# Side-chain replacements in a minibinder against a Portibacter CBS domain-containing protein

The target is a CBS domain-containing protein from Portibacter.

Target sequence: MMKNQRVIEIMNKDPKCLEKSSPLKSVVELISAHRFSHVPVLSEGKLVGIVSKSDLINRFLQMLNQTSGKFYSKMLMEHIKVEDIMKADPITIHENDDIEYASELLLQGEFHSLIVLNDKDAVTGIVTAYDILKAKSQ

Starting binder sequence: NPDVEEAERFKKIIRKLRRRAKRLFRRLPEIDDEDDEEEEEEEEELENQLIDAIAEIIRQMEKYEAALERIEEEEEEQ

Predicted starting complex, target first:
Amino acid sequence: MMKNQRVIEIMNKDPKCLEKSSPLKSVVELISAHRFSHVPVLSEGKLVGIVSKSDLINRFLQMLNQTSGKFYSKMLMEHIKVEDIMKADPITIHENDDIEYASELLLQGEFHSLIVLNDKDAVTGIVTAYDILKAKSQ
Amino acid sequence: NPDVEEAERFKKIIRKLRRRAKRLFRRLPEIDDEDDEEEEEEEEELENQLIDAIAEIIRQMEKYEAALERIEEEEEEQ
Repeated sequence: MMKNQRVIEIMNKDPKCLEKSSPLKSVVELISAHRFSHVPVLSEGKLVGIVSKSDLINRFLQMLNQTSGKFYSKMLMEHIKVEDIMKADPITIHENDDIEYASELLLQGEFHSLIVLNDKDAVTGIVTAYDILKAKSQ
Repeated sequence: NPDVEEAERFKKIIRKLRRRAKRLFRRLPEIDDEDDEEEEEEEEELENQLIDAIAEIIRQMEKYEAALERIEEEEEEQ
């Protein structure tokens, strides 16, 4: 009797993803251009991490405090990769899970988003706490 | 030397951008004290300003590194 909305009905579909070997510059440019809150990170097509806007900001400012301008620029251009700043093994959900389960996961882990997978473990979407709240407020 | 002057100019720009980013970052925890709609919008705008400042810092650092490479090439050619 109760209506159960599924994650696939409310998620942000087909998110842009980055390879774990991508340079830090790539994630900064992607988030700056598109205002994404989170970007999934892949290795050979498999989900391995997530980069959040907040974590990127914090990590970059830590790096600024630790290095000189010359050393820092060379590190950004050549050495720091997405895998060095991502959170590994992000929390995932299936596109056919209901949004109440998604809500419970977000509350338990104090996360702001979940990466959505299909039956083949391919990334198909991202759902945020805002997306769930918006769907519930109809 | 114009390449040295160029490198110093980019270094000064980077310092100014870094100070701006630090100032913006210090503001961020003050907004997140209460969980209301106006503070969430202000926090998001501040984060967007920070990510844009970071993007500009990276761009200027690339220009600085290019200038340094030209200086090193000139010194090796002597």

All structures and effects on binding described here are computed predictions, not measurements.

## 1. L68→Y and E72→Q

With L68→Y and E72→Q in the binder's second helix, predicted affinity falls below that of the starting design, which is retained. Neither position holds a steady target contact before or after. A distant hydrogen bond between binder K22 and target N65 disappears, but nothing local explains the decline.

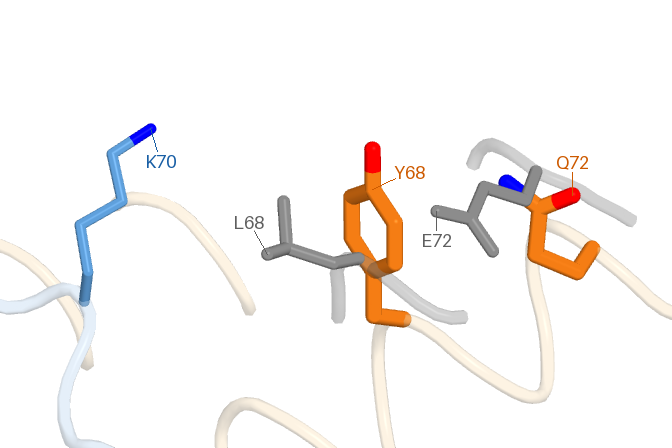
L68→Y and E72→Q near target K70, with old side chains in gray, new ones in orange and the target residue in blue. In every panel, a dashed line is a polar contact in that particular model; the discussion ignores those that don't recur across predictions.

## 2. F25→Y and E69→D

The mutant carrying F25→Y and E69→D comes out ahead in the prediction and becomes the best design so far. On the first helix, tyrosine keeps the ring's contacts with target I57, N58 and L61 and adds a hydrogen bond to N58, a plausible source of the gain. Binder position 69 stays off the target, although binder E65 gains a hydrogen bond to target S73.

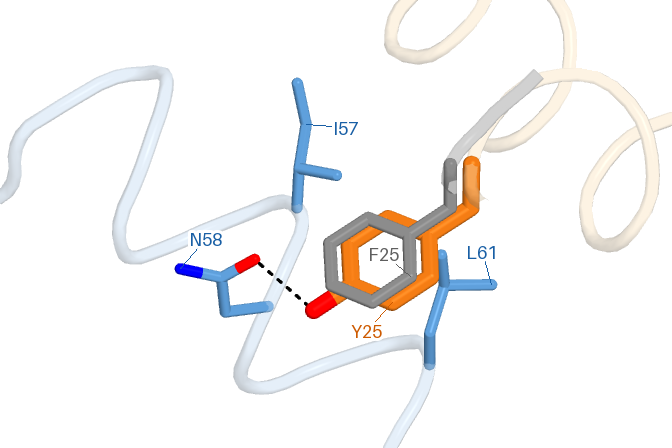
F25→Y beside target I57, N58 and L61.

## 3. D52→S and A55→W

Combining D52→S with A55→W weakens the modelled interaction, and both are dropped. Serine gives up the aspartate's salt bridge to target R35 and hydrogen bond to target S32. Tryptophan covers target K25, V28, E29 and S32, far more than alanine does, but this apparently cannot repay the lost polar bonds.

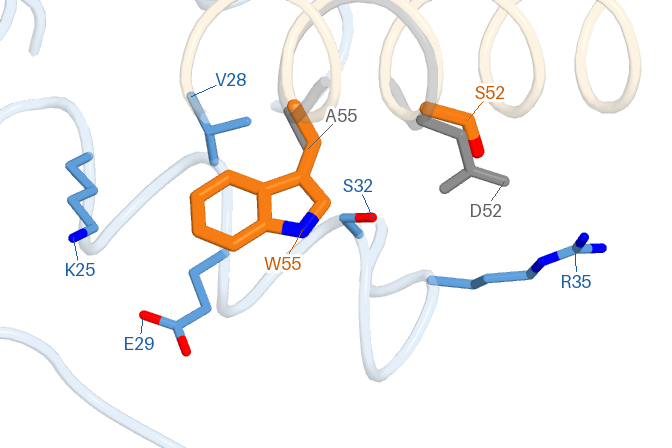
D52→S and A55→W with target K25, V28, E29, S32 and R35.

## 4. I54→F and I57→A

Predicted affinity is lower with binder replacements I54→F and I57→A, so neither is kept. Phenylalanine retains target F60 but loses target V28 and I57, while alanine no longer reaches F60. A rigid ring may fit this hydrophobic patch poorly, and the shortened neighbor may leave it less covered.

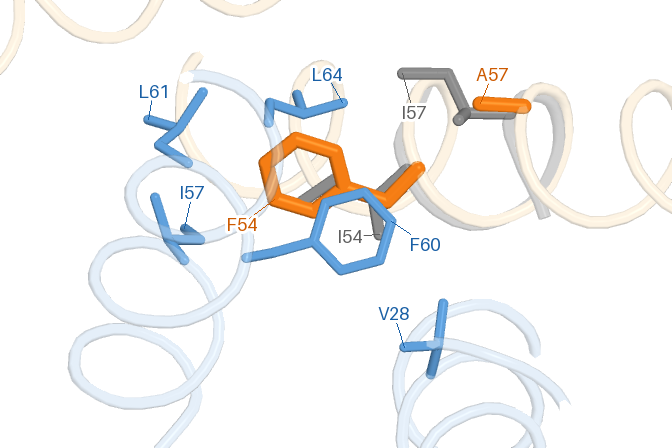
Binder I54→F and I57→A with target V28, I57, F60, L61 and L64.

## 5. E47→Q and E65→L

With E47→Q and E65→L, predicted affinity rises, and both are carried forward. Glutamine still rests against target K53 and I57, without the glutamate's hydrogen bond to target S54. Leucine trades hydrogen bonds to target S73 and the K74 backbone for packing against S73, K74 and M77, and binder L68 now meets target K70. Nonpolar contact with methionine and the lysine's carbon chain may suit this site, though neither replacement is tested alone.

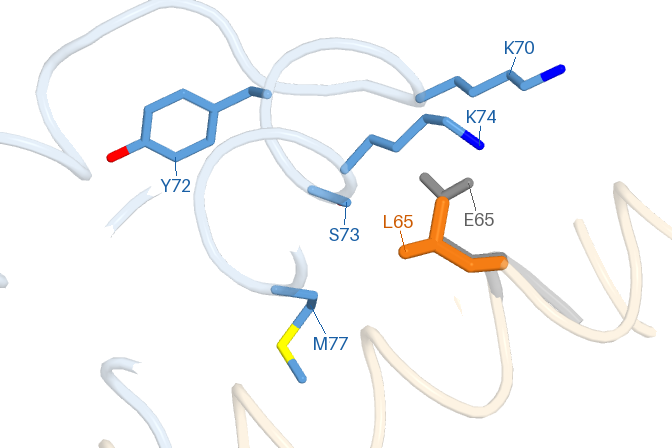
E65→L among target K70, Y72, S73, K74 and M77.

## 6. A21→S and I57→V

The binder with A21→S and I57→V comes out behind the best design so far in the prediction and is set aside. Serine, like alanine, only grazes target L61. Valine keeps target F60 and adds target L64. Elsewhere, binder Y64 gains target S73 and binder M61 loses target Y72. These mixed changes offer no clear explanation.

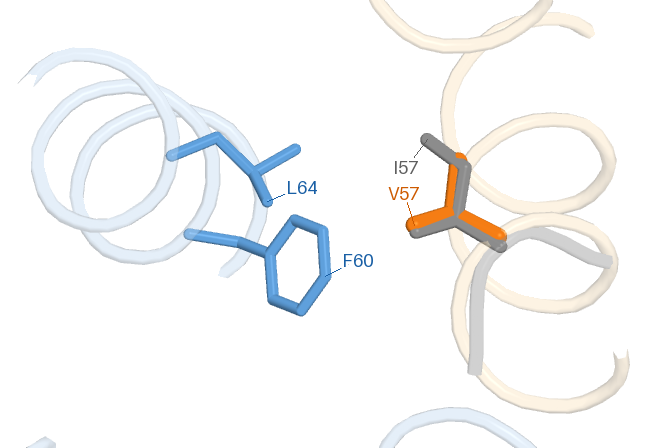
Binder I57→V beside target F60 and L64.

## 7. L50→Q and E62→M

Introducing L50→Q and E62→M makes predicted affinity fall sharply, and the mutant is discarded. It cannot be placed reliably on the target, so its contacts are unknown. In the best design so far, binder L50 lies against target I57, while binder E62 forms a salt bridge with target K25 and touches target M77. A polar amide at a hydrophobic contact, the loss of the lysine's polar partner, or both could be responsible.

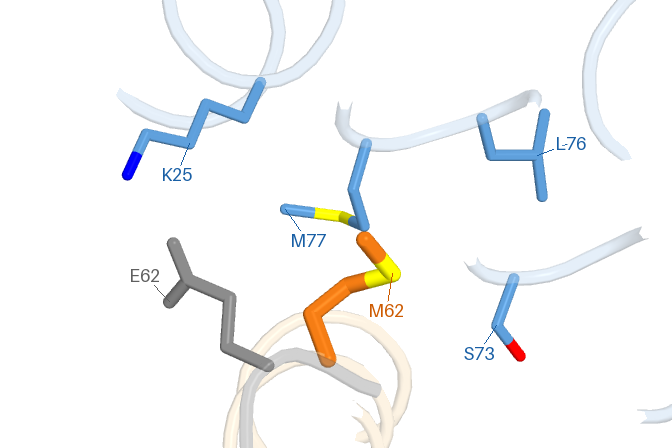
E62→M, with the mutant laid onto the earlier design's pose, near target K25, S73, L76 and M77.

## 8. I58→L and Y64→F

Together, I58→L and Y64→F leave predicted affinity about the same, and the pair is not adopted. Leucine contacts target K25, V28, F60 and M77 just as isoleucine does. The binder's ring at position 64 shifts from target K70 to G69, apparently an even exchange.

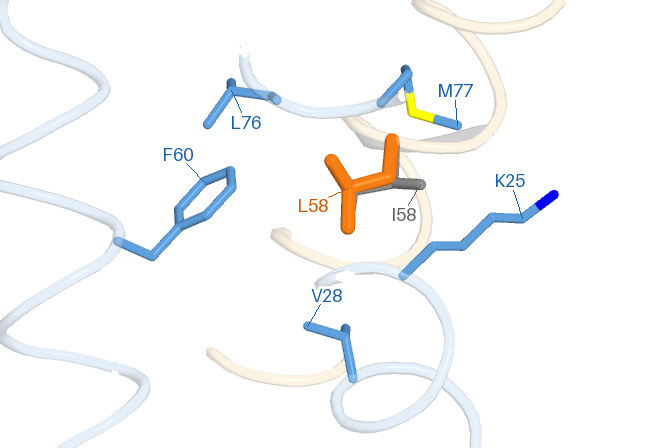
I58→L with target K25, V28, F60, L76 and M77.

## 9. R18→Q and L65→I

The modelled interaction is essentially unchanged by R18→Q and L65→I, so the best design so far stands. Glutamine stays against target L64 but loses the arginine's hydrogen bond to its backbone. Isoleucine preserves the contacts with target S73, K74 and M77, and a new salt bridge from binder D69 to target K74 may offset the lost bond.

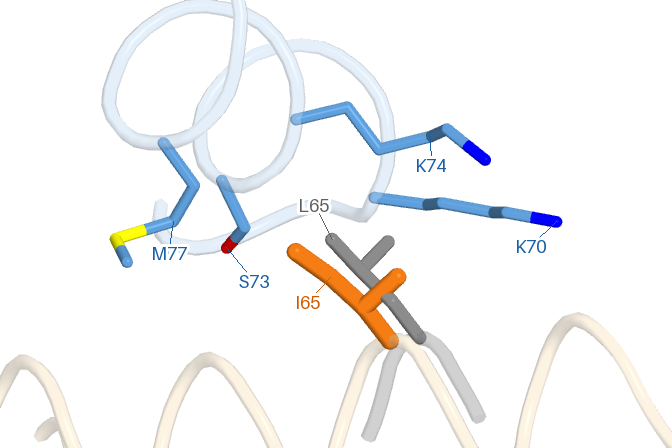
L65→I beside target K70, S73, K74 and M77.

## 10. I54→M and I58→L

With I54→M and I58→L, the modelled interaction gets stronger, making this mutant the best design so far. Methionine keeps target V28, I57 and F60 and also reaches target L56. Leucine preserves the isoleucine's contacts, while binder M61 loses target Y72. Since I58→L also appears in the neutral mutant 8, the flexible methionine filling the hydrophobic patch is the likelier cause, though it is not isolated.

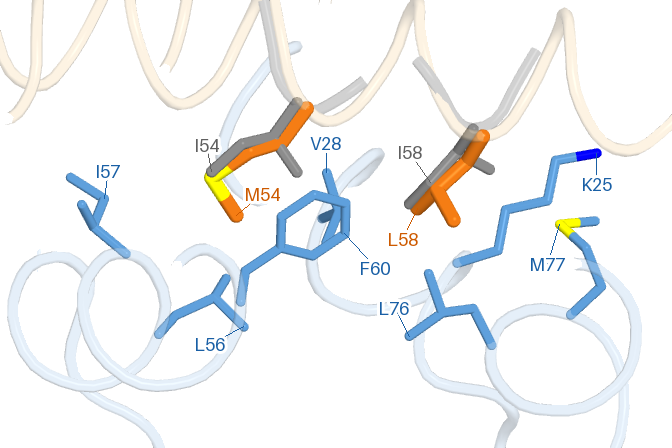
I54→M and I58→L with target K25, V28, L56, I57, F60, L76 and M77.

## 11. E5→R and R59→N

The mutant with E5→R and R59→N comes out roughly level in the prediction and is not kept. Binder position 5 has no steady target contact either way. Asparagine hydrogen-bonds to target K25, whereas the original arginine only brushes target E29, and binder R18 gains a hydrogen bond to target S68. Such bonds may add little because water competes for them.

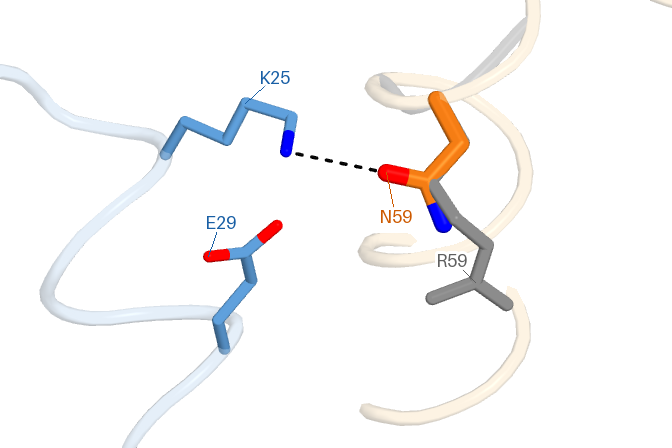
R59→N near target K25 and E29.

## 12. R18→E and E62→Q

Predicted affinity hardly moves with R18→E and E62→Q, and neither is carried forward. The new glutamate still touches target L64 but lacks the arginine's hydrogen bonds to the backbone of target L64 and T67. Glutamine turns the salt bridge with target K25 into a hydrogen bond and keeps target M77. Neither original charge appears essential.

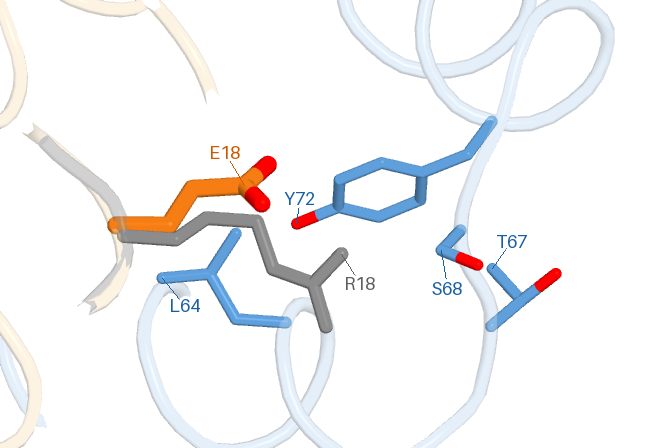
R18→E with target L64, T67, S68 and Y72.

## 13. M61→A and Y64→F

Pairing M61→A with Y64→F lowers predicted affinity, and the best design so far is retained. Alanine still meets target S73 and M77 but not L76. Phenylalanine keeps target G69 and K70 but loses S73. Because mutant 8 tolerates Y64→F, the missing bulk of methionine is the more probable cause.

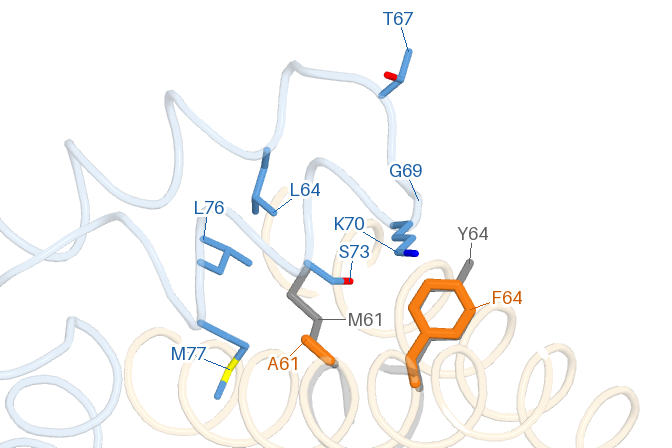
M61→A and Y64→F with target residues including G69, K70, S73, L76 and M77.

## 14. N48→W and E62→Y

With N48→W and E62→Y, the modelled interaction gets weaker, and both are dropped. Tryptophan spreads over target I31, R35, F36 and K53 but forfeits the asparagine's hydrogen bond to K53. Tyrosine keeps target M77 and loses the link to target K25. Aromatic bulk seems a poor substitute for these polar pairings, even though binder Q47 picks up a hydrogen bond to target K53.

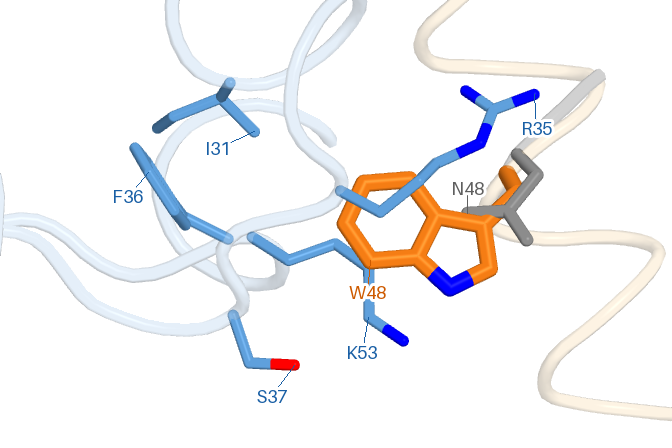
N48→W with target I31, R35, F36, S37 and K53.

## 15. Y25→P and Y64→I

The mutant bearing Y25→P and Y64→I comes out far behind in the prediction and is discarded. Proline loses the tyrosine's contacts with target I57, N58 and L61, and isoleucine loses those with target G69, K70 and S73. Proline also lacks the backbone amide hydrogen that supports a helix. New contacts from binder L17 to target F60 and L61 suggest that the first helix shifts.

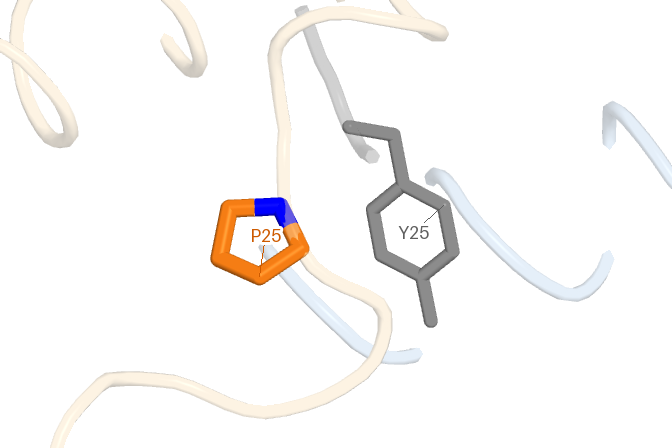
Y25→P, with the old binder laid onto the new pose and no target residue close enough to draw.

## 16. E62→Q and E72→R

After E62→Q and E72→R, predicted affinity is much the same, and neither is adopted. Glutamine again hydrogen-bonds to target K25 and touches target M77. Arginine brings a like charge near target K70, which the glutamate only skims, without an evident net cost.

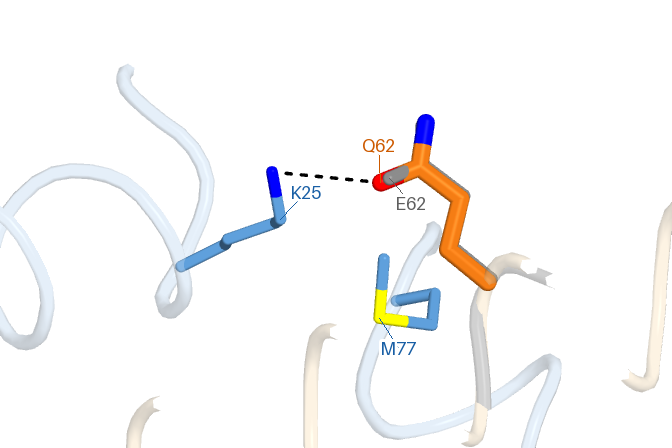
E62→Q beside target K25 and M77.

## What the predictions favor

The best design overall is mutant 10, which carries F25→Y, E47→Q, I54→M, I58→L, E65→L and E69→D. Its predicted affinity is far higher than the starting design's, and its interface is modelled with confidence.

Final binder sequence: NPDVEEAERFKKIIRKLRRRAKRLYRRLPEIDDEDDEEEEEEEEELQNQLIDAMAEILRQMEKYLAALDRIEEEEEEQ

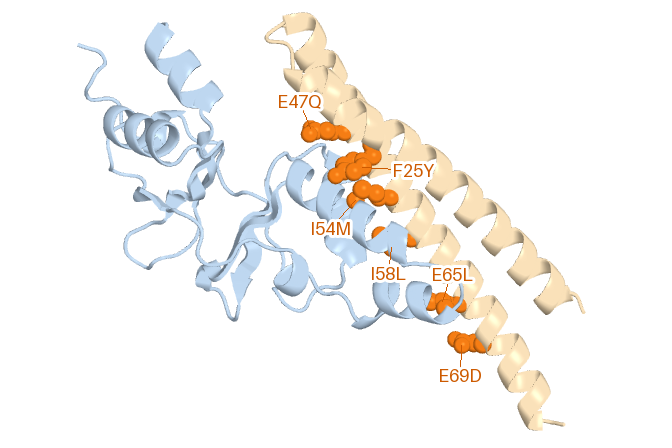
The final complex, with the target in pale blue, the binder in pale orange and side chains that differ from the start as orange spheres.

The predictions favor a continuous nonpolar face on the binder's second helix. Binder L50, I51, M54, I57 and L58 cover the patch around target V28, L56, I57 and F60, with flexible methionine apparently best suited to position 54. Farther along, a long side chain at binder position 61 and leucine or isoleucine at 65 cover the region around target S73 and M77. Aromatic rings flank this face: tyrosine at binder position 25 packs and hydrogen-bonds at target N58, and the ring at binder position 64 lies by target G69 and K70.

Polar partners are favored at the edges, where binder N48 pairs with target K53, binder D52 with target S32 and R35, and glutamate or glutamine at binder position 62 with target K25. Binder position 18 is comparatively tolerant.

Because replacements come in pairs, individual blame is inferred. The predictions nonetheless argue against trading those polar bonds for aromatic bulk, shortening binder positions 57 or 61, or placing a rigid ring at 54. The largest predicted losses accompany a polar residue at binder position 50 combined with a nonpolar one at 62, and removal of both flanking rings with a proline introduced into the first helix.